# Reading a Helical Surface: Edits to a Minibinder for a TraR/DksA Zinc Finger Protein

The surface the binder covers is mostly helical: a greasy strip of leucine, alanine and phenylalanine, bordered by acidic side chains on one side and arginines on another. It belongs to a TraR/DksA C4-type zinc finger protein from Actinomycetes, and the sequence shown may be one domain of it.

Target sequence: MQDAPQEPARADVERHLADRCEQAAALETSLAADLDAIIRSSVGANADDEHDPEGSTIAFERAQVQALLEQARARRAELSRAMERVRDGSYGTCVSCGQQIAGERLEARPSVPTCIRCAR

The binder is a 63-residue minibinder with three helices.

Starting binder sequence: SIDDDIKYATDEVKKAKKKKKEKDIIEGSVVQISAEYKKKYTSEKDKRRIRKMLRILLQLINQ

A model of the two together, with the target as the first chain:
């Protein structure tokens, strides 16, 4: 069954996705800047002695910031792809099997690309 | 305290409505931060870095 008021619902979904994408992009930008700053300070200091607690903490922070950056990038990419599906008219259709994604799943996770069966 | 911040982040990750794979990744980061904090004598500069990372984790899970 097609949603008759698609223009208002599409605009609402697209706005919601854009807001979340903007939040993810802002976090991505902040993390990328943090990583750059950590890398610059490591190059300049490169005094990684065997008993250097600050050196070990910097390496740990770099690894954690990089992992978080990857998560923020993945979320932004997922949200961007979901917005493309809204614009292409395929939003709500599983990209794997072509079946309709349950409305309650989309309400909980608007950017999800697959139905629950294919997500497993 | 850092211990309180770590516990709060752990609880928030467990409560979050995210797919299991995403929750596992973020929860792993919290566990690693906790282990690193406990292994080392942690300066005030390091405590600030840890709090920042925990804040970022909370932003990712609660977005």
């Amino acid at each position: 069954m097609q949603d008759a008021p698609q223009e208002p619902a599409r605009a609402d979904v697209e706005r919601h996705l854009a807001d979340r994408c903007e939040q993810a992009a802002a976090l991505e930008t902040s993390l990328a800047a943090d990583l750059d700053a950590i890398i610059r300070s490591s190059v300049g200091a490169n005094a990684d002695d065997e008993h250097d607690p600050e050196g070990s903490t910097i390496a740990f922070e770099r690894a954690q910031v990089q992992a978080l950056l990857e998560q923020a990038r993945a979320r932004r990419a997922e949200l961007s792809r979901a917005m493309e599906r809204v614009r292409d008219g395929s939003y709500g259709t599983c990209v794997s099997c072509g079946q309709q994604i349950a409305g309650e799943r989309l309400e909980a996770r608007p950017s999800v690309p697959t139905c629950i069966r294919c997500a497993r | 305290s850092i211990d309180d911040d770590i516990k709060y982040a752990t609880d928030e990750v467990k409560k979050a409505k995210k797919k299991k794979k995403e929750k596992d990744i973020i929860e792993g980061s919290v566990v690693q931060i906790s282990a690193e904090y406990k292994k080392k004598y942690t300066s005030e500069k390091d405590k600030r870095r840890i709090r920042k990372m925990l804040r970022i984790l909370l932003q990712l899970i609660n977005q």

On the target, Leu27, Leu31, Phe60, Ala67, Leu68 and Ala72 supply much of the greasy strip. Asp34 and Glu61 carry negative charge, while Arg20, Arg75, Arg105 and Arg109 carry positive charge. Both the structures and the outcomes below come from computation; nothing here was measured. The starting binder's modelled placement is too uncertain to read contacts from.

Each mutant is compared with the parent sequence, meaning the best design so far. A mutant that scores above it becomes the new parent.

## p.Asp46Thr

Position 46 lies in the binder's helix 3. What happens when its acidic side chain becomes a small, neutral one?

The mutant scores above the parent sequence, with higher predicted affinity, and the edit is carried forward. The old contacts of Asp46 cannot be read reliably, but Thr46 rests against the target's Thr57. A plausible inference is that a neutral side chain suits this spot better than a charged one.

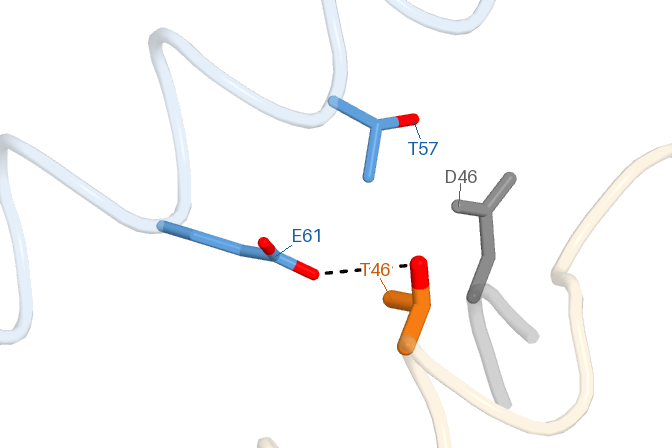
Close-up of p.Asp46Thr with the target's Thr57 and Glu61; the old side chain is gray, the new one orange and the target's residues blue. The close-ups each come from a single predicted structure, whose polar contacts are dashed; the text counts only contacts that most of the models share.

## p.Leu60Lys

Near the end of helix 3, the binder's Leu60 is exchanged for lysine. Can this position take a charge?

Predicted affinity is far lower, and the parent sequence stays. Leu60 nestles among the target's Leu27, Leu68, Gln71 and Ala72. With lysine, the model no longer settles on a reliable placement. The likely reason is that a charged side chain is poorly suited to such a largely greasy pocket.

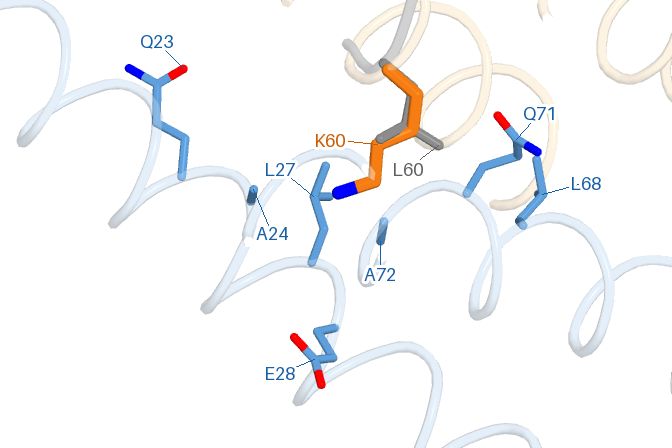
Close-up of p.Leu60Lys, the mutant laid onto the earlier design's pose, with the target's Gln23, Ala24, Leu27, Glu28, Leu68, Gln71 and Ala72.

## p.Lys18Glu, p.Glu36Ala and p.Thr46Met

Three edits, one in each helix of the binder, arrive together. Do they add up to a gain or a loss?

Neither: the mutant scores level with the parent sequence, which is kept. Lys18 sat near the target's Arg75 and Arg109, positive beside positive, and Glu18 makes no lasting contact. Ala36 loses Glu36's hydrogen bond to the target's Thr57 but still touches Phe60, and Met46 still meets Thr57. The pose shifts too: the binder's Tyr41 now reaches Thr57 and the backbone of Gln63 bonds to Arg20, while Lys39 loses its hydrogen bond to Ser56. Gains and losses may offset each other, but the separate effects cannot be told apart.

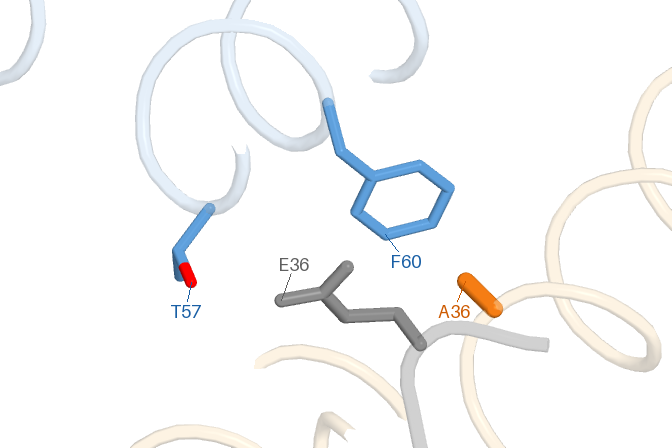
Close-up of p.Glu36Ala with the target's Thr57 and Phe60.

## p.Ile33Met

The binder's Ile33, in helix 2, becomes methionine, which is also greasy but longer and more flexible. Does the extra reach help?

The mutant scores below the parent sequence, so isoleucine remains. Both side chains lie against the target's Phe60, and Met33 also reaches Gln64. Around it, the binder's Ile56 and Leu57 gain contact with Leu68, but Ile25 loses Gln71, Gln32 loses Gln64 and Lys39 loses its hydrogen bond to Ser56. The longer side chain may disturb its neighbours more than its added contact repays.

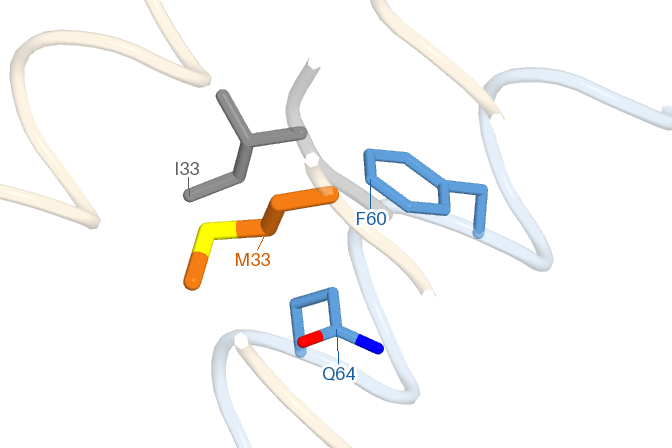
Close-up of p.Ile33Met with the target's Phe60 and Gln64.

## p.Arg49Gln, p.Leu57Val and p.Gln59Arg

All three edits fall in the binder's helix 3: one removes a positive charge, one trims a greasy side chain and one adds a positive charge. Where does the balance land?

Predicted affinity is essentially unchanged, and none of the edits is kept. Gln49 still lies against the target's Glu61 but gives up Arg49's salt bridge with it. Val57 grazes Leu68 just as Leu57 did, and Arg59 keeps Gln59's contact with Leu27. Elsewhere, the binder's Lys20 moves in beside Arg75, touches Ala108 and bonds through its backbone to Arg105; Lys18 leaves Arg75, and Glu36 loses its hydrogen bond to Thr57. The contacts don't reveal what each edit contributes.

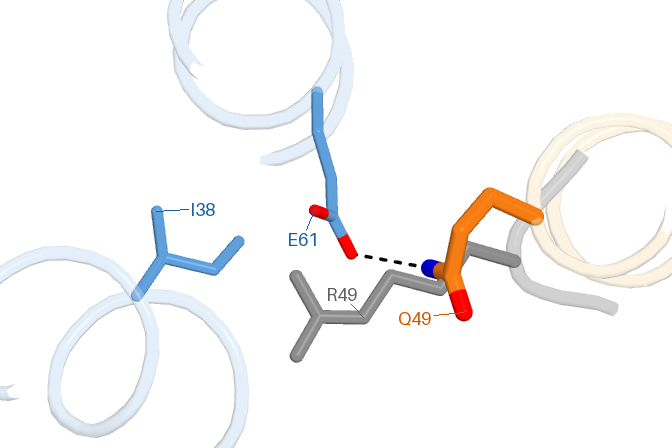
Close-up of p.Arg49Gln with the target's Ile38 and Glu61.

## p.Lys52Met

At position 52 of the binder's helix 3, lysine gives way to methionine, similar in length but uncharged. Does the charge matter here?

The mutant scores far below the parent sequence, and Lys52 stays. Lysine forms a salt bridge with the target's Asp34 and a hydrogen bond with Ser30. Methionine can do neither with its side chain, and the mutant's placement is uncertain. Losing the charge pairing is the probable cause.

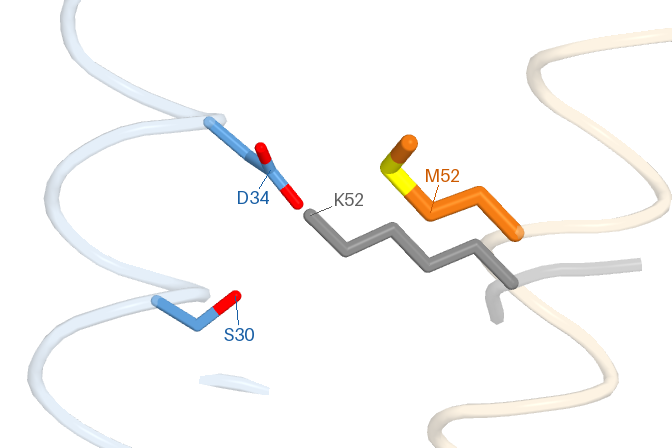
Close-up of p.Lys52Met with the target's Ser30 and Asp34.

## p.Ile25Met

Here is another exchange of isoleucine for methionine, this time near the start of the binder's helix 2. Is one greasy side chain as good as the other?

Not by this prediction: affinity is lower, and the edit is dropped. Ile25 leans on the target's Gln71, while the mutant has no trustworthy pose to compare. Since both side chains are greasy, the known contacts don't explain the drop.

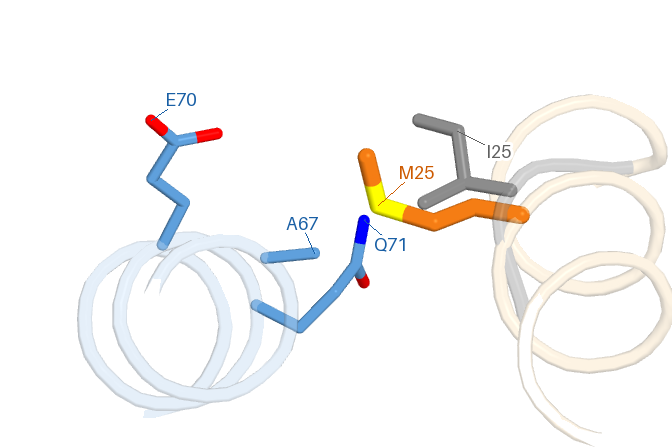
Close-up of p.Ile25Met with the target's Ala67, Glu70 and Gln71.

## p.Lys19Arg, p.Glu22Trp and p.Ile33Leu

These edits touch the binder's helix 1, the loop after it and helix 2. Glu22 loses its charge to a large aromatic ring, while the other two exchanges are conservative. What is the combined effect?

The mutant scores below the parent sequence, which is retained. In the parent, Glu22 forms a salt bridge with the target's Arg75, Ile33 lies against Phe60 and Lys19 only brushes Arg109. The mutant's pose is unreliable. Loss of the salt bridge may contribute, since tryptophan carries no charge, but the trial cannot assign blame among the three.

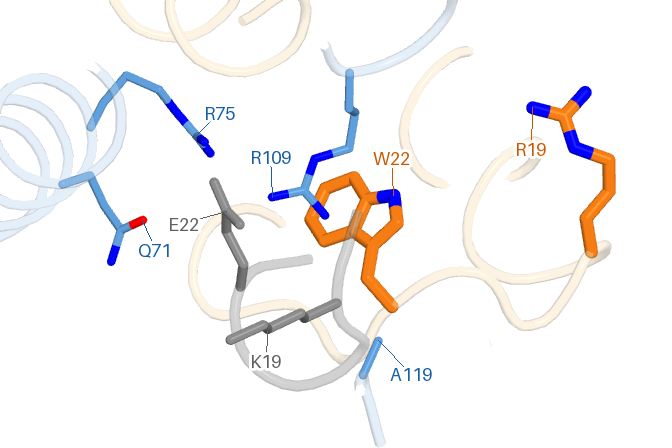
Close-up of p.Glu22Trp and p.Lys19Arg, the mutant laid onto the earlier design's pose, with the target's Gln71, Arg75, Arg109 and Ala119.

## p.Lys17Glu, p.Glu22Gln and p.Glu36Met

One edit in the binder reverses a charge and two remove one, at helix 1, the loop and helix 2. Can the interface absorb all three?

Predicted affinity is lower, and the parent sequence continues unchanged. Its Lys17 makes only slight contact with the target's Ala108 and Arg109. Glu22 pairs with Arg75, and Glu36 both hydrogen-bonds to Thr57 and touches Phe60. No dependable pose shows what replaces these. Neutral side chains at 22 and 36 cannot offer the same negative charge, though the share of each edit is unknown.

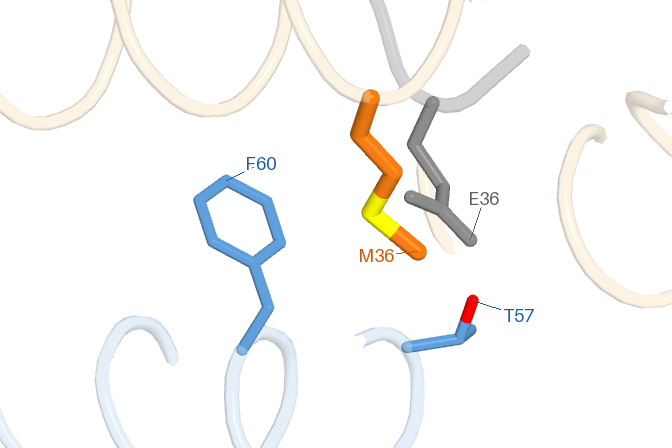
Close-up of p.Glu36Met with the target's Thr57 and Phe60.

## p.Leu57Lys

The binder's Leu57, in helix 3, is swapped for lysine. How much can depend on a residue at the fringe of the contact area?

A great deal, it seems: the mutant scores far below the parent sequence, and leucine is kept. Leu57 makes only glancing contact with the target's Leu68, and the mutant's pose is not reliable. A positive charge probably sits badly beside a greasy neighbour, but so slight a contact doesn't account for the size of the drop.

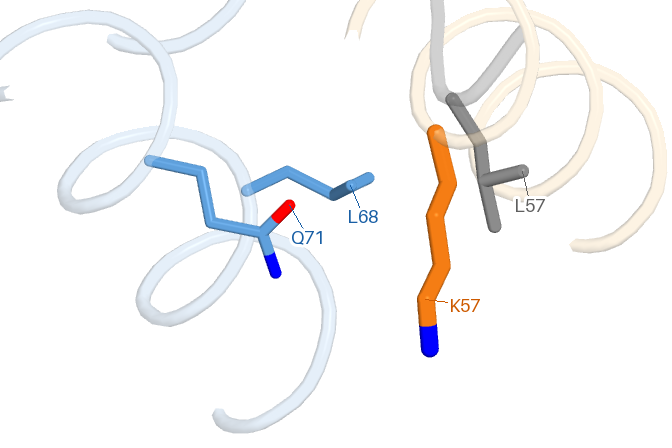
Close-up of p.Leu57Lys with the target's Leu68 and Gln71.

## p.Lys19Trp

In the binder's helix 1, Lys19 becomes tryptophan, trading a charge for a broad aromatic surface. Does more surface mean a better score?

It does not; predicted affinity is lower and Lys19 remains. Trp19 makes fuller contact with the target's Arg109 than lysine does, and the binder's Met53 gains Glu61 while Ile56 and Leu57 gain Leu68. Against that, Glu36 loses its hydrogen bond to Thr57, Lys39 loses its bond to Ser56, and Lys18 moves away from Arg75. The lost hydrogen bonds may outweigh the added contact.

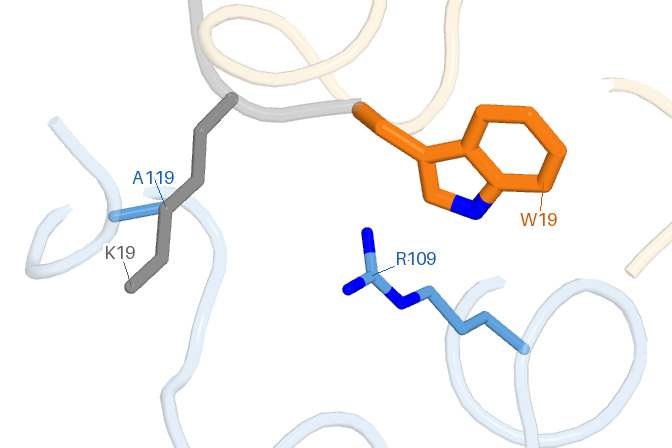
Close-up of p.Lys19Trp with the target's Arg109 and Ala119.

## p.Glu36Leu

Glu36, in the binder's helix 2, is now changed alone, to leucine. Would a greasy side chain serve better at this position?

The mutant scores below the parent sequence, so glutamate stays. Glu36 has two roles: a hydrogen bond to the target's Thr57 and contact with Phe60. Leucine's side chain cannot make the hydrogen bond, which is a likely part of the loss, though the mutant's uncertain pose leaves its actual contacts unknown.

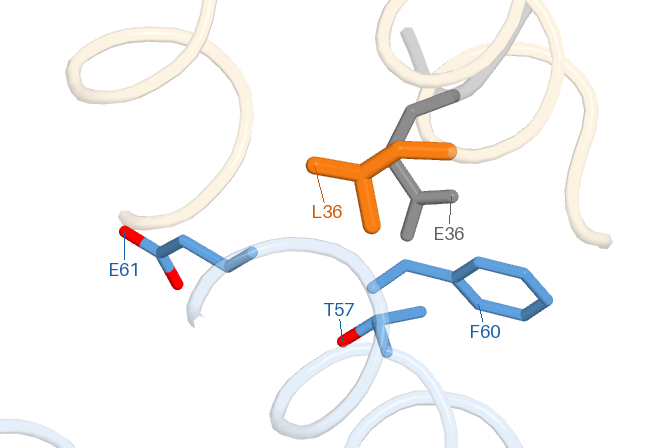
Close-up of p.Glu36Leu with the target's Thr57, Phe60 and Glu61.

## p.Ser29Val

At position 29 of the binder's helix 2, a small polar serine becomes a greasy valine. Is the exchange worth a possible hydrogen bond?

The mutant scores far above the parent sequence and replaces it, so Val29 is carried forward. Ser29's hydrogen bond to the target's Gln64 disappears, but Val29 lies against Leu68, and the binder's Ile50 gains contact with Phe60. The inference is that greasy contact is worth more here than the polar bond.

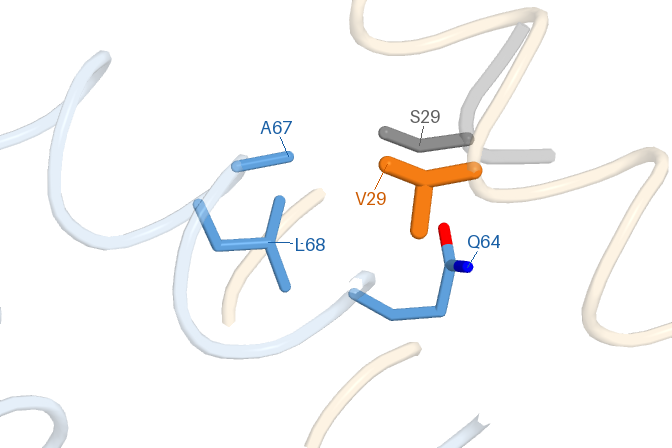
Close-up of p.Ser29Val with the target's Gln64, Ala67 and Leu68.

## p.Gln32Phe

Gln32, also in the binder's helix 2, becomes phenylalanine. Does a large ring find a home here?

Predicted affinity is far lower, and Gln32 is kept. Glutamine touches the target's Phe60 and Gln64. Phe32 finds no lasting contact, and the binder adopts a different pose. The ring may simply be too bulky for the original arrangement.

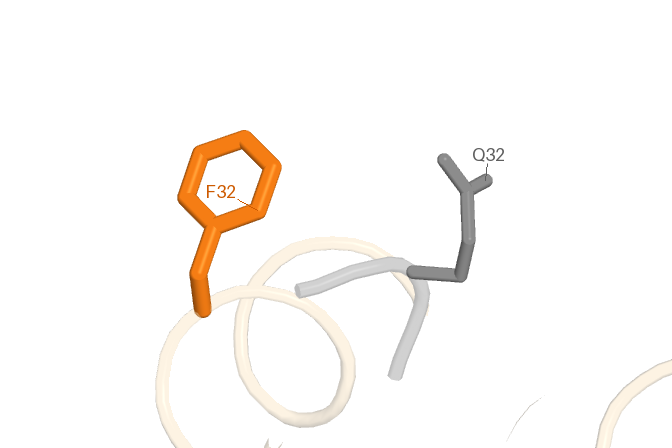
Close-up of p.Gln32Phe, the old binder laid onto the new pose, with no target residue close enough to be drawn.

## p.Lys21Gln, p.Ile26Phe and p.Gln63Leu

Two edits lie in binder loops, at 21 and 63, and the third in helix 2. What does the set do together?

The mutant scores above the parent sequence, and all three edits are carried forward. Phe26 settles against the target's Leu68 and Gln71, where Ile26 had no lasting contact. Gln21 grazes Ile116. Leu63 gives up Gln63's hydrogen bonds with Arg20, yet still touches Arg20, adds Gln23 and Ala24, and bonds through its backbone to Arg75. Nearby, the binder's Glu22 gains a salt bridge with Arg105, Lys19 touches Ala108, and Lys20 replaces Lys18 beside Arg75. More greasy contact is a reasonable explanation, but no single edit can claim the gain.

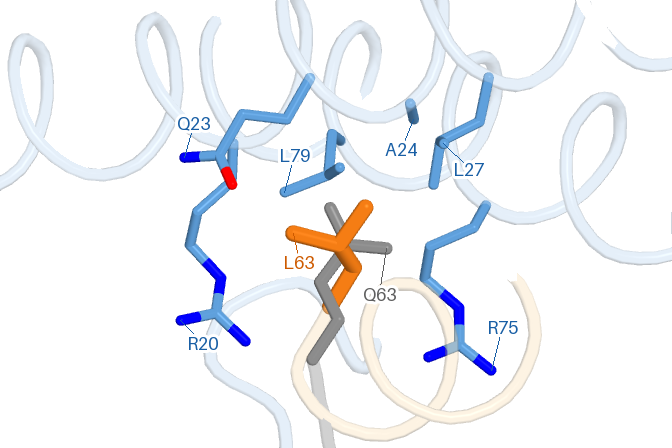
Close-up of p.Gln63Leu with the target's Arg20, Gln23, Ala24, Leu27, Arg75 and Leu79.

## p.Val29Ala

The binder's Val29 is trimmed to alanine, still greasy but smaller. Is greasiness enough, or does size count?

Size appears to count: the mutant scores far below the parent sequence, and Val29 stays. Valine lightly touches the target's Gln64, Ala67 and Leu68, whereas alanine reaches only Gln64. The binder's Ile25 also loses Ala67, Gln32 loses Gln64 and Ile50 loses Phe60. The smaller side chain probably leaves this region less well filled.

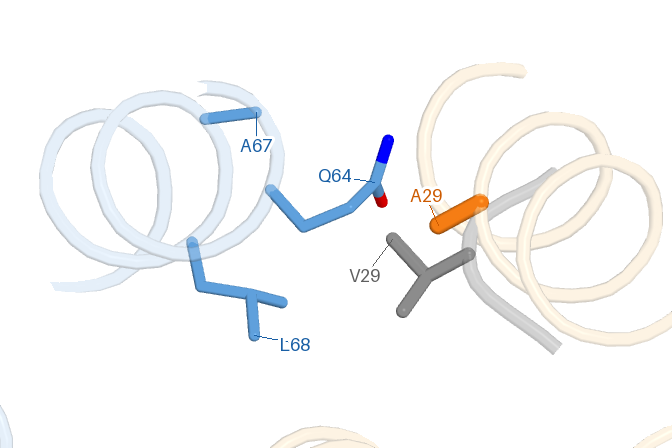
Close-up of p.Val29Ala with the target's Gln64, Ala67 and Leu68.

## p.Lys20Leu, p.Leu57Phe and p.Asn62Ala

The binder's helix 1 gains a greasy residue, while helix 3 receives a larger one at 57 and a smaller one at 62. Do the new surfaces pay off?

Predicted affinity is far lower, and the parent sequence stands. Locally the edits look favourable: Leu20 leaves the neighbourhood of the target's Arg75, touches Ala108 and Arg109, and bonds through its backbone to Arg105. Phe57 meets Leu68 more fully, and residue 62 keeps its backbone bond to Arg20. However, the binder's Ile25 loses Ala67, Ile50 loses Phe60 and Lys52 loses contact with Asp34. Those losses may matter, but the responsible edit is unclear.

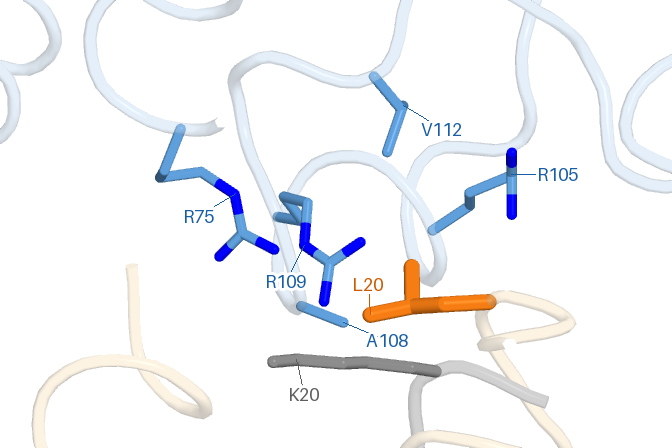
Close-up of p.Lys20Leu with the target's Arg75, Arg105, Ala108, Arg109 and Val112.

## p.Leu60Ile

Position 60 of the binder is tested again, now with a greasy side chain of equal size but different branching. Does the shape matter?

Hardly: the mutant scores about level with the parent sequence, and Leu60 is kept. Ile60 gives up the target's Leu27 but holds Leu68 and Ala72, adds Gln71 and bonds through its backbone to Arg75. Around Lys20 and Glu22 the charged contacts rearrange, including loss of the Glu22 salt bridge with Arg105. Similar size and greasiness plausibly explain the near-equal result.

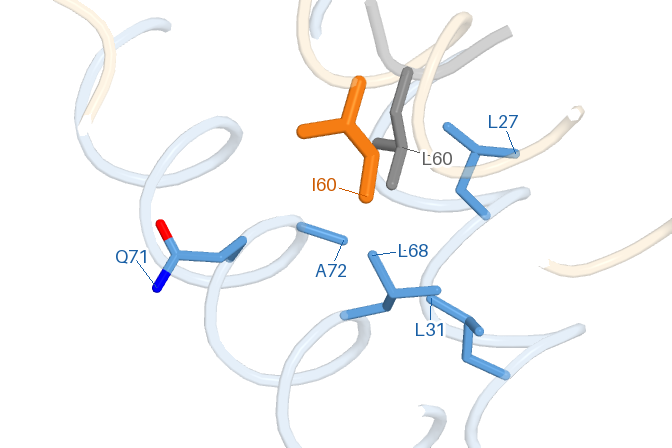
Close-up of p.Leu60Ile with the target's Leu27, Leu31, Leu68, Gln71 and Ala72.

## p.Lys20Thr, p.Gln21Phe and p.Met53Leu

These edits alter the end of the binder's helix 1, the following loop and helix 3. Does their sum move the prediction?

Predicted affinity barely changes, and the parent sequence is retained. Thr20 swaps Lys20's position beside the target's Arg75 for a backbone bond to Arg105, and Phe21 makes firmer contact with Ile116. Leu53 keeps Phe60 and Gln64 but loses Met53's contacts with Glu61, Val65 and Leu68. The binder's Ile25 also loses Ala67, Lys52 loses contact with Asp34, and Leu63 loses its backbone bond to Arg75. The gains and losses may balance, but the trial cannot separate them.

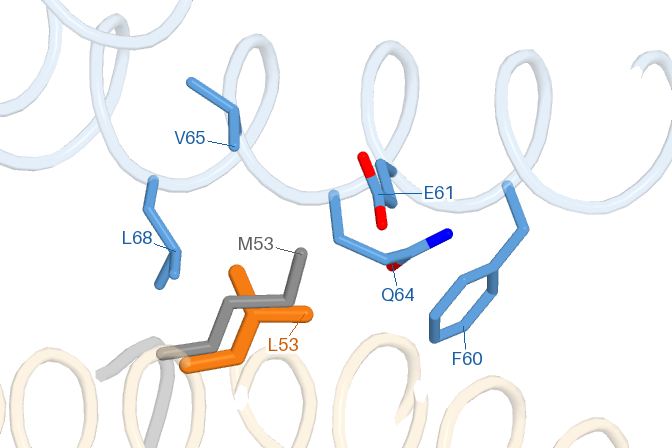
Close-up of p.Met53Leu with the target's Phe60, Glu61, Gln64, Val65 and Leu68.

## The best sequence

The best design overall is the parent sequence that carries p.Asp46Thr, p.Ser29Val, p.Lys21Gln, p.Ile26Phe and p.Gln63Leu. It scores far above the starting binder, and its modelled interface is confident.

Final binder sequence: SIDDDIKYATDEVKKAKKKKQEKDIFEGVVVQISAEYKKKYTSEKTKRRIRKMLRILLQLINL

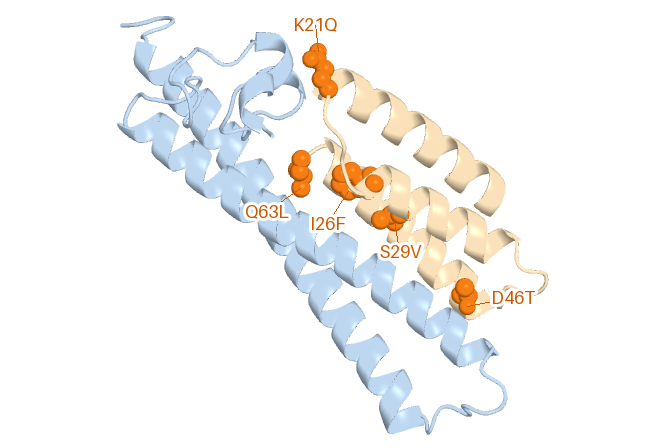
The whole final complex, with the target pale blue, the binder pale orange and the side chains that differ from the start shown as orange spheres.

## What this target wants from a binder

The predictions favor a greasy core on the binder's helices 2 and 3, facing the target's Leu27, Phe60, Ala67, Leu68 and Ala72. Position 60 accepts leucine or isoleucine but not lysine. Position 29 favors valine over both serine and alanine, so it wants greasiness and sufficient size. Isoleucine is preferred to methionine at 25 and 33. Position 57 also disfavors lysine, while valine there appears only in a neutral group. Met53 touches much of the strip, and leucine is tolerated there within a neutral group. Phe26 and Leu63 belong to a favorable set, but their separate worth is unknown.

Charge belongs at the edges. Lys52 faces the target's Asp34, and replacing it with methionine is strongly disfavored. Arg49 pairs with Glu61, although a group containing glutamine at 49 scores level. Glu22 faces arginines, and both groups that remove its charge score lower, without proving that it is the cause. Glu36 is preferred to leucine, while alanine there is tolerated in a neutral group. At 46, threonine beats aspartate.

What to avoid, then, is lysine in the greasy strip, loss of the positive charge facing Asp34, and bulk added without room for it: phenylalanine at 32 and tryptophan at 19 both score lower. A new contact alone is a poor guide, because an edit can improve its own surroundings while its neighbours lose theirs.